# Redesigning a minibinder for a Kordiimonadales ACT domain-containing protein

The target is an ACT domain-containing protein from Kordiimonadales.

Target sequence: MVFTSNTRARFSVQAEYEPSTLARILEIFNVKGVPCDSLMARMSQDGQQYIQLDTHDVADDTATNLANKMRQIVSVRSVRSEILVCLPKAS

Starting binder: SPPASRLGVEAELQVKFKYARVGGRLLVHADIKIRIRRVGRGRRSRREEIEDEIRALSWILDWLRALLAAFPDSEALQEAIEEVERRIRRLRRQ

Backbone model:
Amino acid sequence: MVFTSNTRARFSVQAEYEPSTLARILEIFNVKGVPCDSLMARMSQDGQQYIQLDTHDVADDTATNLANKMRQIVSVRSVRSEILVCLPKAS
Amino acid sequence: SPPASRLGVEAELQVKFKYARVGGRLLVHADIKIRIRRVGRGRRSRREEIEDEIRALSWILDWLRALLAAFPDSEALQEAIEEVERRIRRLRRQ
């Protein structure tokens, strides 16, 4: 039995609807070499889009830098980042 | 004019990426889920419901096209685009 710890980062982005927003976000991740594990995008009645991106193997300072870069996108209203630690499962 | 800010629907696109190394190449597989839900309790005519769905699918299509530009070899993204395009065409004929 081996204890392992996987660190994931989740980013929650609230943005105005603007078609280039996703491309700008993906470019930020590509430049940092951080792969996206999953993406969820939702268009709400208020005309805004809500984007959630999950990554893996991301240090806290890298996650902070990615969030700050995304906040610089003019269409982005807010970004929240959280670190998710997956505890090992005993078998 | 800008799109109406009060739609009778919400739309959701989920993509999960699976990465595999095969012979030193990095392959990317995308698992794609699309949901459109009606929201609100107001009366919506059949025409308004069709227009709402076309707008939601058009938003999804914009996202899928942006993703395909980032992952140009993805068969799943190409197939999802074609499926959404077919649905829009069917709705326009109603």

All structures and binding effects described here are computed predictions, not measurements.

## A11K/E12D

Q: What's the call on A11K/E12D in the binder: keep, cut, or indifferent?

A: Cut; predicted binding is far worse than for the starting design, our reference. On the binder's first strand, K11 retains the backbone hydrogen bond to target M43, while D12 trades contact with target M40 for a salt bridge to R42. Binder L7 loses its hold on target M43 and Q45, which may outweigh the new charge pair.

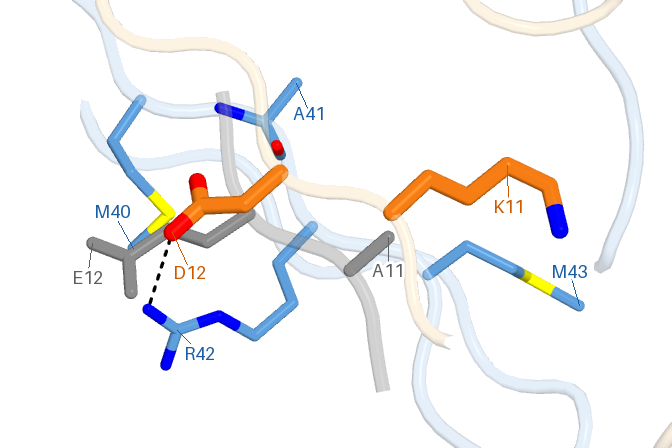
A11K/E12D, with old side chains in gray, new ones in orange, and target M40, A41, R42 and M43 in blue. Here and below, any dashes link polar atoms that lie close in one sampled model; a bond that most other predictions lack is treated as absent in the text.

## E12S/D62T

Q: After E12S/D62T, does the binder attach better?

A: No, it is predicted to attach less well. The short S12 gives up contact with target M40, and T62 rests against target P19 where D62 hydrogen-bonded to Y17. Either loss could be responsible.

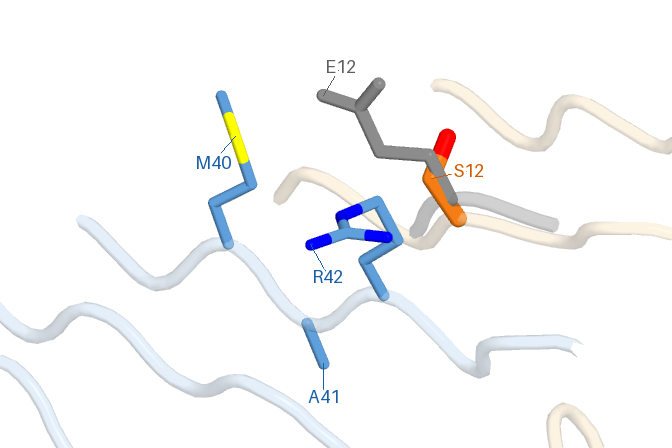
E12S beside target M40, A41 and R42.

## W59N/L67W

Q: If you tried W59N/L67W, what would you anticipate?

A: A decline in modelled binding. On the binder's first helix, N59 still meets target Y17 and M43 but loses A41, R42 and the hydrogen bond to Q49. W67 reaches target L26 as well as L22, apparently without compensating.

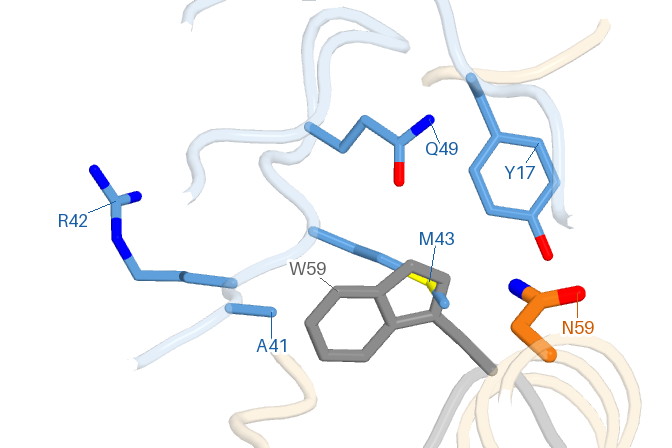
W59N with target Y17, A41, R42, M43 and Q49.

## L13F/D62Q

Q: What does L13F/D62Q do to binding?

A: It impairs predicted binding. F13 preserves the backbone bond to target A41 and adds contact with L39. Q62, however, only grazes target P19, and the hydrogen bond to Y17 disappears again, suggesting that aspartate's length and charge suit that tyrosine.

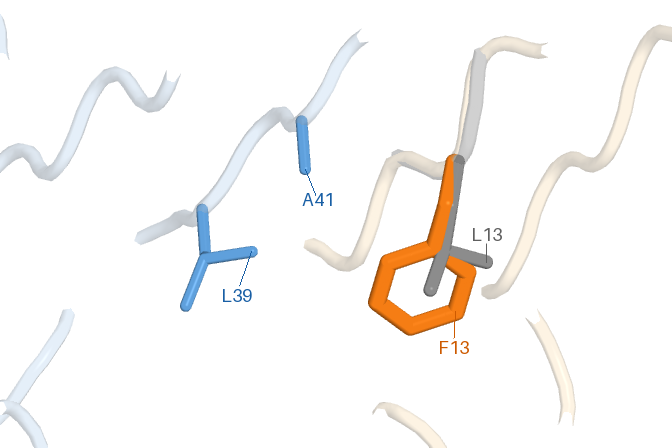
L13F next to target L39 and A41.

## S5R/W63S

Q: Keep, cut, or indifferent on S5R/W63S?

A: Keep; predicted binding improves, and this candidate becomes the reference. W63 lay against target L22, L39, A41, Q49 and I51 and hydrogen-bonded to Q49, whereas S63 just brushes L22. Binder R5 has no stable partner.

The gains appear elsewhere: binder R6 hydrogen-bonds to target Q45, and binder L67 and A70 meet target L39 and L26, respectively. Removing the bulky ring may let the helix settle differently, though neither change is tested alone.

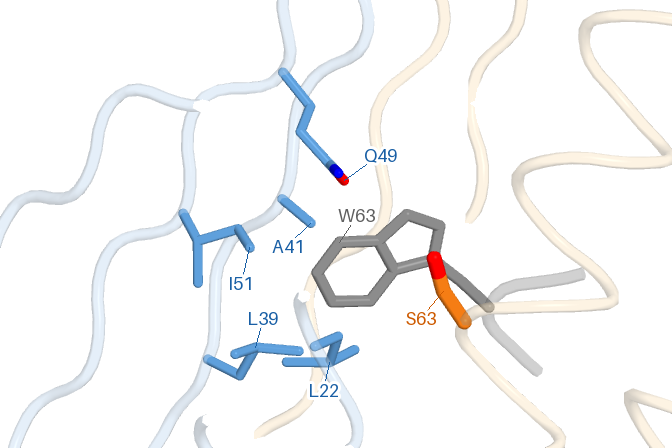
W63S with target L22, L39, A41, Q49 and I51.

## L7Q/A66R

Q: Does L7Q/A66R help the binder attach?

A: No, modelled attachment is far weaker. R66 hydrogen-bonds to the backbone of target P19 but leaves L22, which alanine touched. In the binder's loop, Q7 loses leucine's contact with target M43 and the backbone bonds to Q45. Both sites may prefer nonpolar side chains.

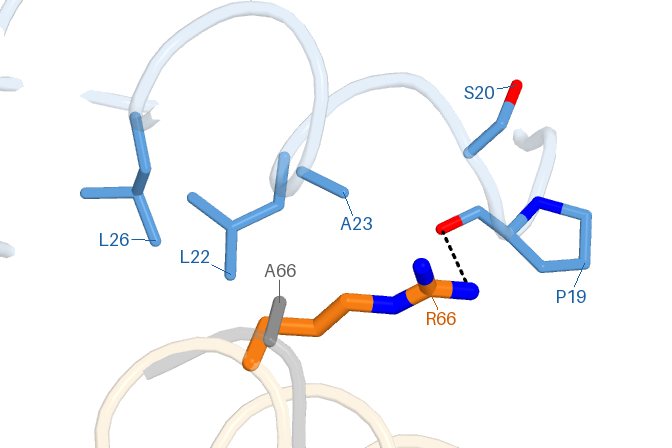
A66R among target P19, S20, L22, A23 and L26.

## L7P/W59F

Q: What outcome would you expect from L7P/W59F?

A: Essentially no change in predicted binding, so the reference stays. F59 cannot make tryptophan's hydrogen bond to target Q49, but it nestles against Y17, A41, R42, M43 and Q49. Binder P7, which lacks a backbone NH, loses steady contact with the target. A gain and a loss may be cancelling.

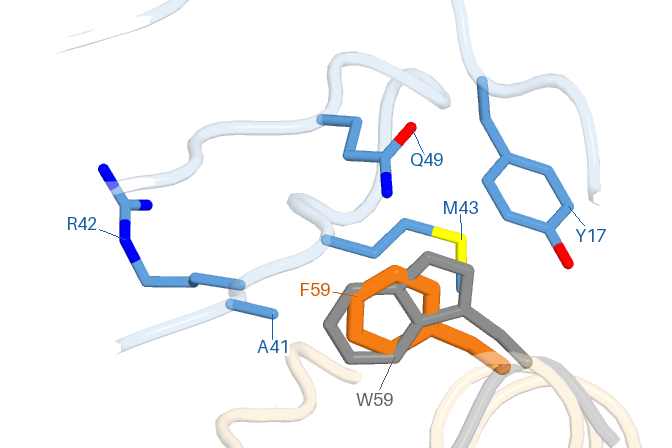
W59F with target Y17, A41, R42, M43 and Q49.

## E10Q/V15I

Q: How does E10Q/V15I affect binding?

A: It impairs computed binding. Q10 picks up target R42, and I15 adds packing to its backbone bond with target L39. Meanwhile, binder R6 and L7 each lose a hydrogen bond to target Q45, and binder Q14 leaves target M40. The local gains seem to come at their neighbours' expense.

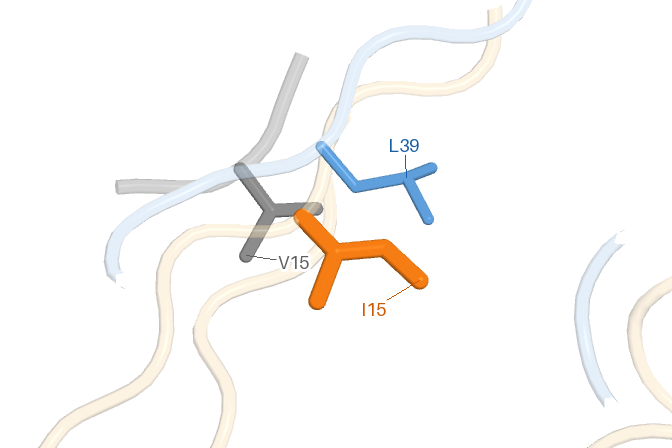
V15I beside target L39.

## R6N/L67N

Q: Give me a call on R6N/L67N: keep, cut, or indifferent?

A: Cut; predicted binding worsens. The shorter N6 no longer holds target Q45. N67 only skims target L22, L26 and L39, and a polar amide is probably a poor match for that greasy patch.

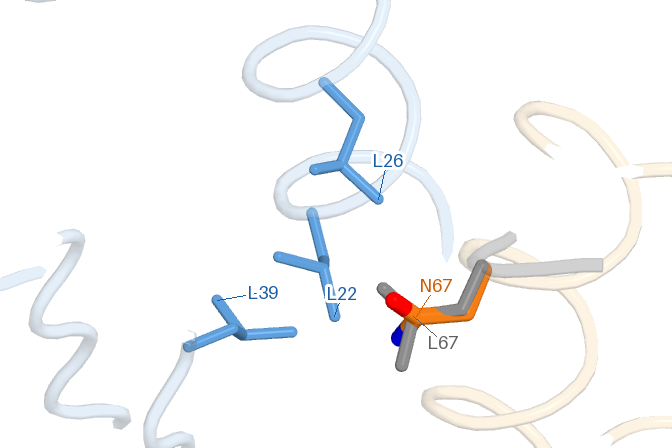
L67N facing target L22, L26 and L39.

## Q14Y/V15W

Q: With Q14Y/V15W, does the binder attach better than before?

A: No, it attaches less well in the prediction. Y14 touches target M40, as glutamine did, and W15 reaches target L26 while keeping its backbone bond to L39. Yet the binder's loop loses contacts with target M43 and Q45, perhaps the cost of accommodating larger rings.

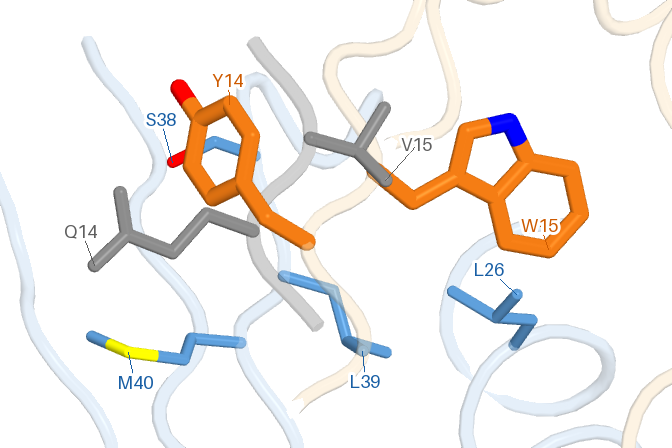
Q14Y/V15W with target L26, S38, L39 and M40.

## Q14R/W59F

Q: If you tried Q14R/W59F, what would you anticipate?

A: An improvement in predicted binding, making this candidate the reference. R14 maintains contact with target M40. F59 again gives up the hydrogen bond to target Q49 while fitting against Y17 and Q49, and binder E12 gains target R42.

Unlike in L7P/W59F, the binder's loop keeps its grip. That fits a benefit from phenylalanine that proline had masked, although R14 could also contribute.

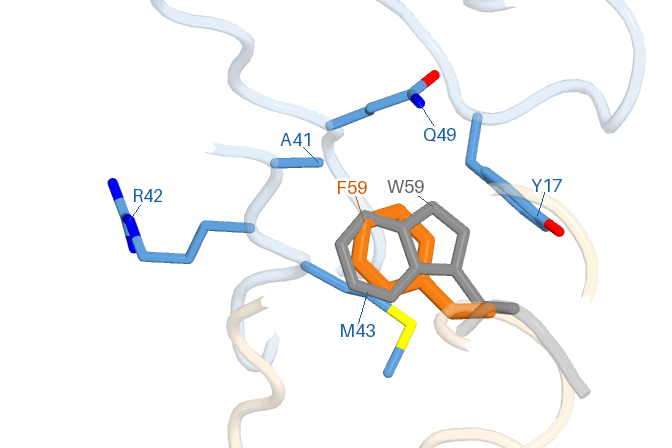
W59F amid target Y17, A41, R42, M43 and Q49.

## E12W/V15N

Q: Explain what E12W/V15N does to binding.

A: It severely impairs modelled binding. W12 still touches target M40 and R42, and N15 keeps the backbone bond to target L39. But the binder shifts, and its loop loses contacts with target M43 and Q45. Asparagine favors strands less than valine does, which may contribute.

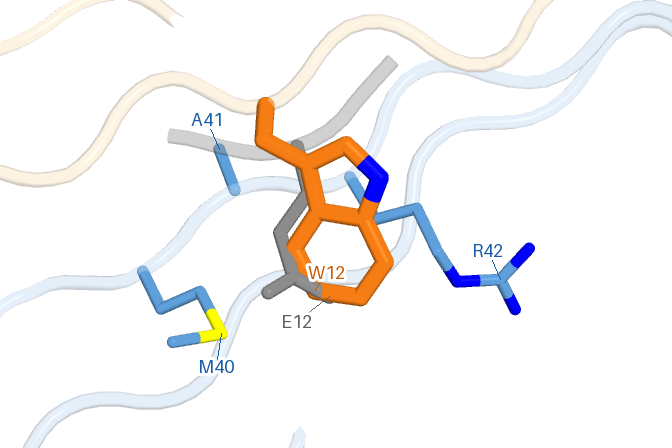
E12W alongside target M40, A41 and R42.

## L13R/R55Y

Q: Is L13R/R55Y one to keep, cut, or shrug at?

A: Cut; predicted binding worsens sharply. Y55 engages target Y17 and M43, where arginine only grazed M43, and R13 retains the backbone bond to target A41. Binder L67 and A70, though, lose target L39 and L26, respectively. A charge near those leucines may unsettle the packing.

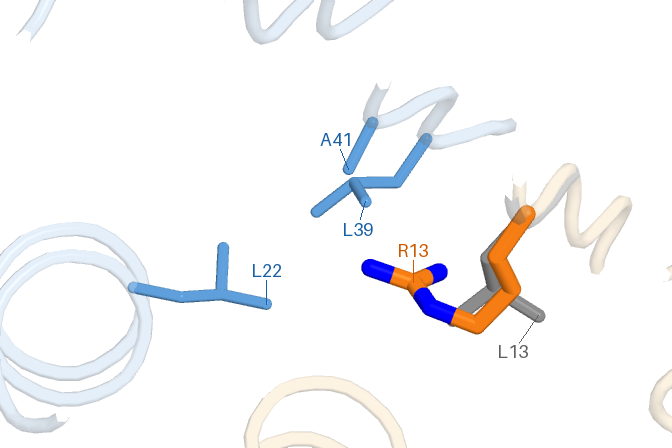
L13R with target L22, L39 and A41.

## L13I/L67Y

Q: Does the binder attach better after L13I/L67Y?

A: No, it is predicted to attach far less well. I13 adds packing against target A41, and Y67 touches target L22 as well as L26 and L39. Binder F17 swaps packing against target D37 for L39. These contacts do not explain so large a drop.

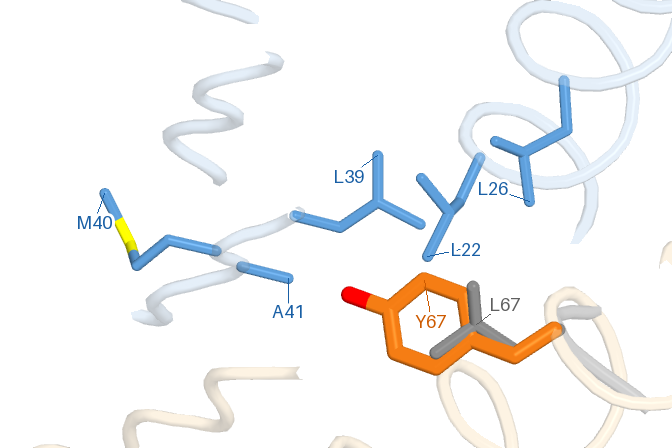
L67Y with target L22, L26, L39, M40 and A41.

## A11Q/A66N

Q: What would you expect from A11Q/A66N?

A: A steep decline in computed binding. Q11 gains a hydrogen bond to target Y17, while N66 leaves target L22 and A23 for S20. The binder's loop loses contacts with target M43 and Q45, as it did in the A11K candidate, hinting that position 11 has little spare room.

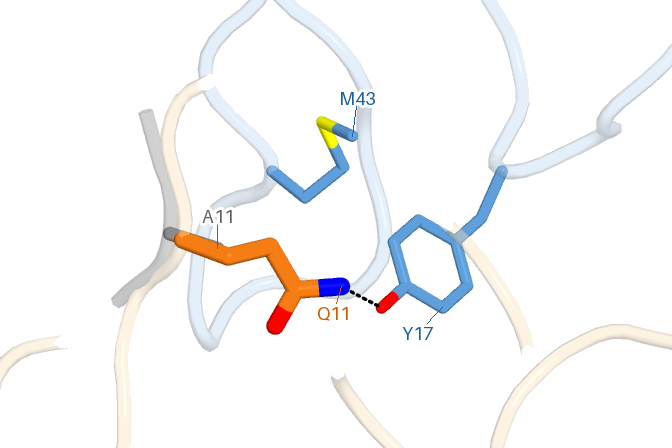
A11Q near target Y17 and M43.

## A11R/F17H

Q: What does A11R/F17H do to binding?

A: It greatly impairs predicted binding. In the reference, binder A11 and F17 make backbone bonds to target M43 and D37, near opposite ends of the paired strand. This candidate cannot be placed reliably on the target, so its new contacts are unknown.

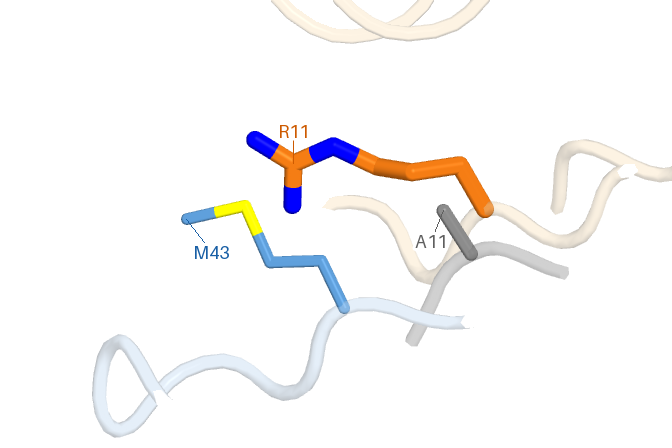
A11R with target M43.

## The resulting design: S5R/Q14R/W59F/W63S

The best design carries S5R/W63S and Q14R/W59F. It is predicted to bind far better than the start, with a confidently modelled interface.

Final binder: SPPARRLGVEAELRVKFKYARVGGRLLVHADIKIRIRRVGRGRRSRREEIEDEIRALSFILDSLRALLAAFPDSEALQEAIEEVERRIRRLRRQ

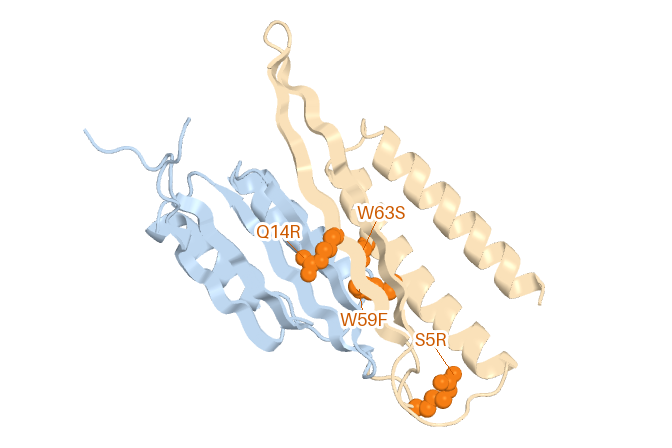
The final complex, with the target in pale blue, the binder in pale orange and the changed side chains as orange spheres.

## What this target wants

Because the changes come in pairs, preferences at single positions are inferences. The predictions favor a binder strand whose A11, L13, V15 and F17 pair through the backbone with target M43, A41, L39 and D37. Position 11 seems to need a small side chain, and no candidate replacing leucine at 13 or valine at 15 fares as well. Binder E12 and R14 cover target M40, while loop residues R6 and L7 hold target Q45.

On the binder's helix, the predictions favor phenylalanine at 59 against target Y17 and M43, aspartate at 62 to hydrogen-bond with target Y17, and a small residue at 63. Compact nonpolar side chains at binder 66, 67 and 70 suit the target's L22, A23, L26 and L39.

They disfavor long side chains at binder 11, polar ones at 66, aromatic or polar ones at 67, and new contacts that come at the cost of the loop's hold on target M43 and Q45.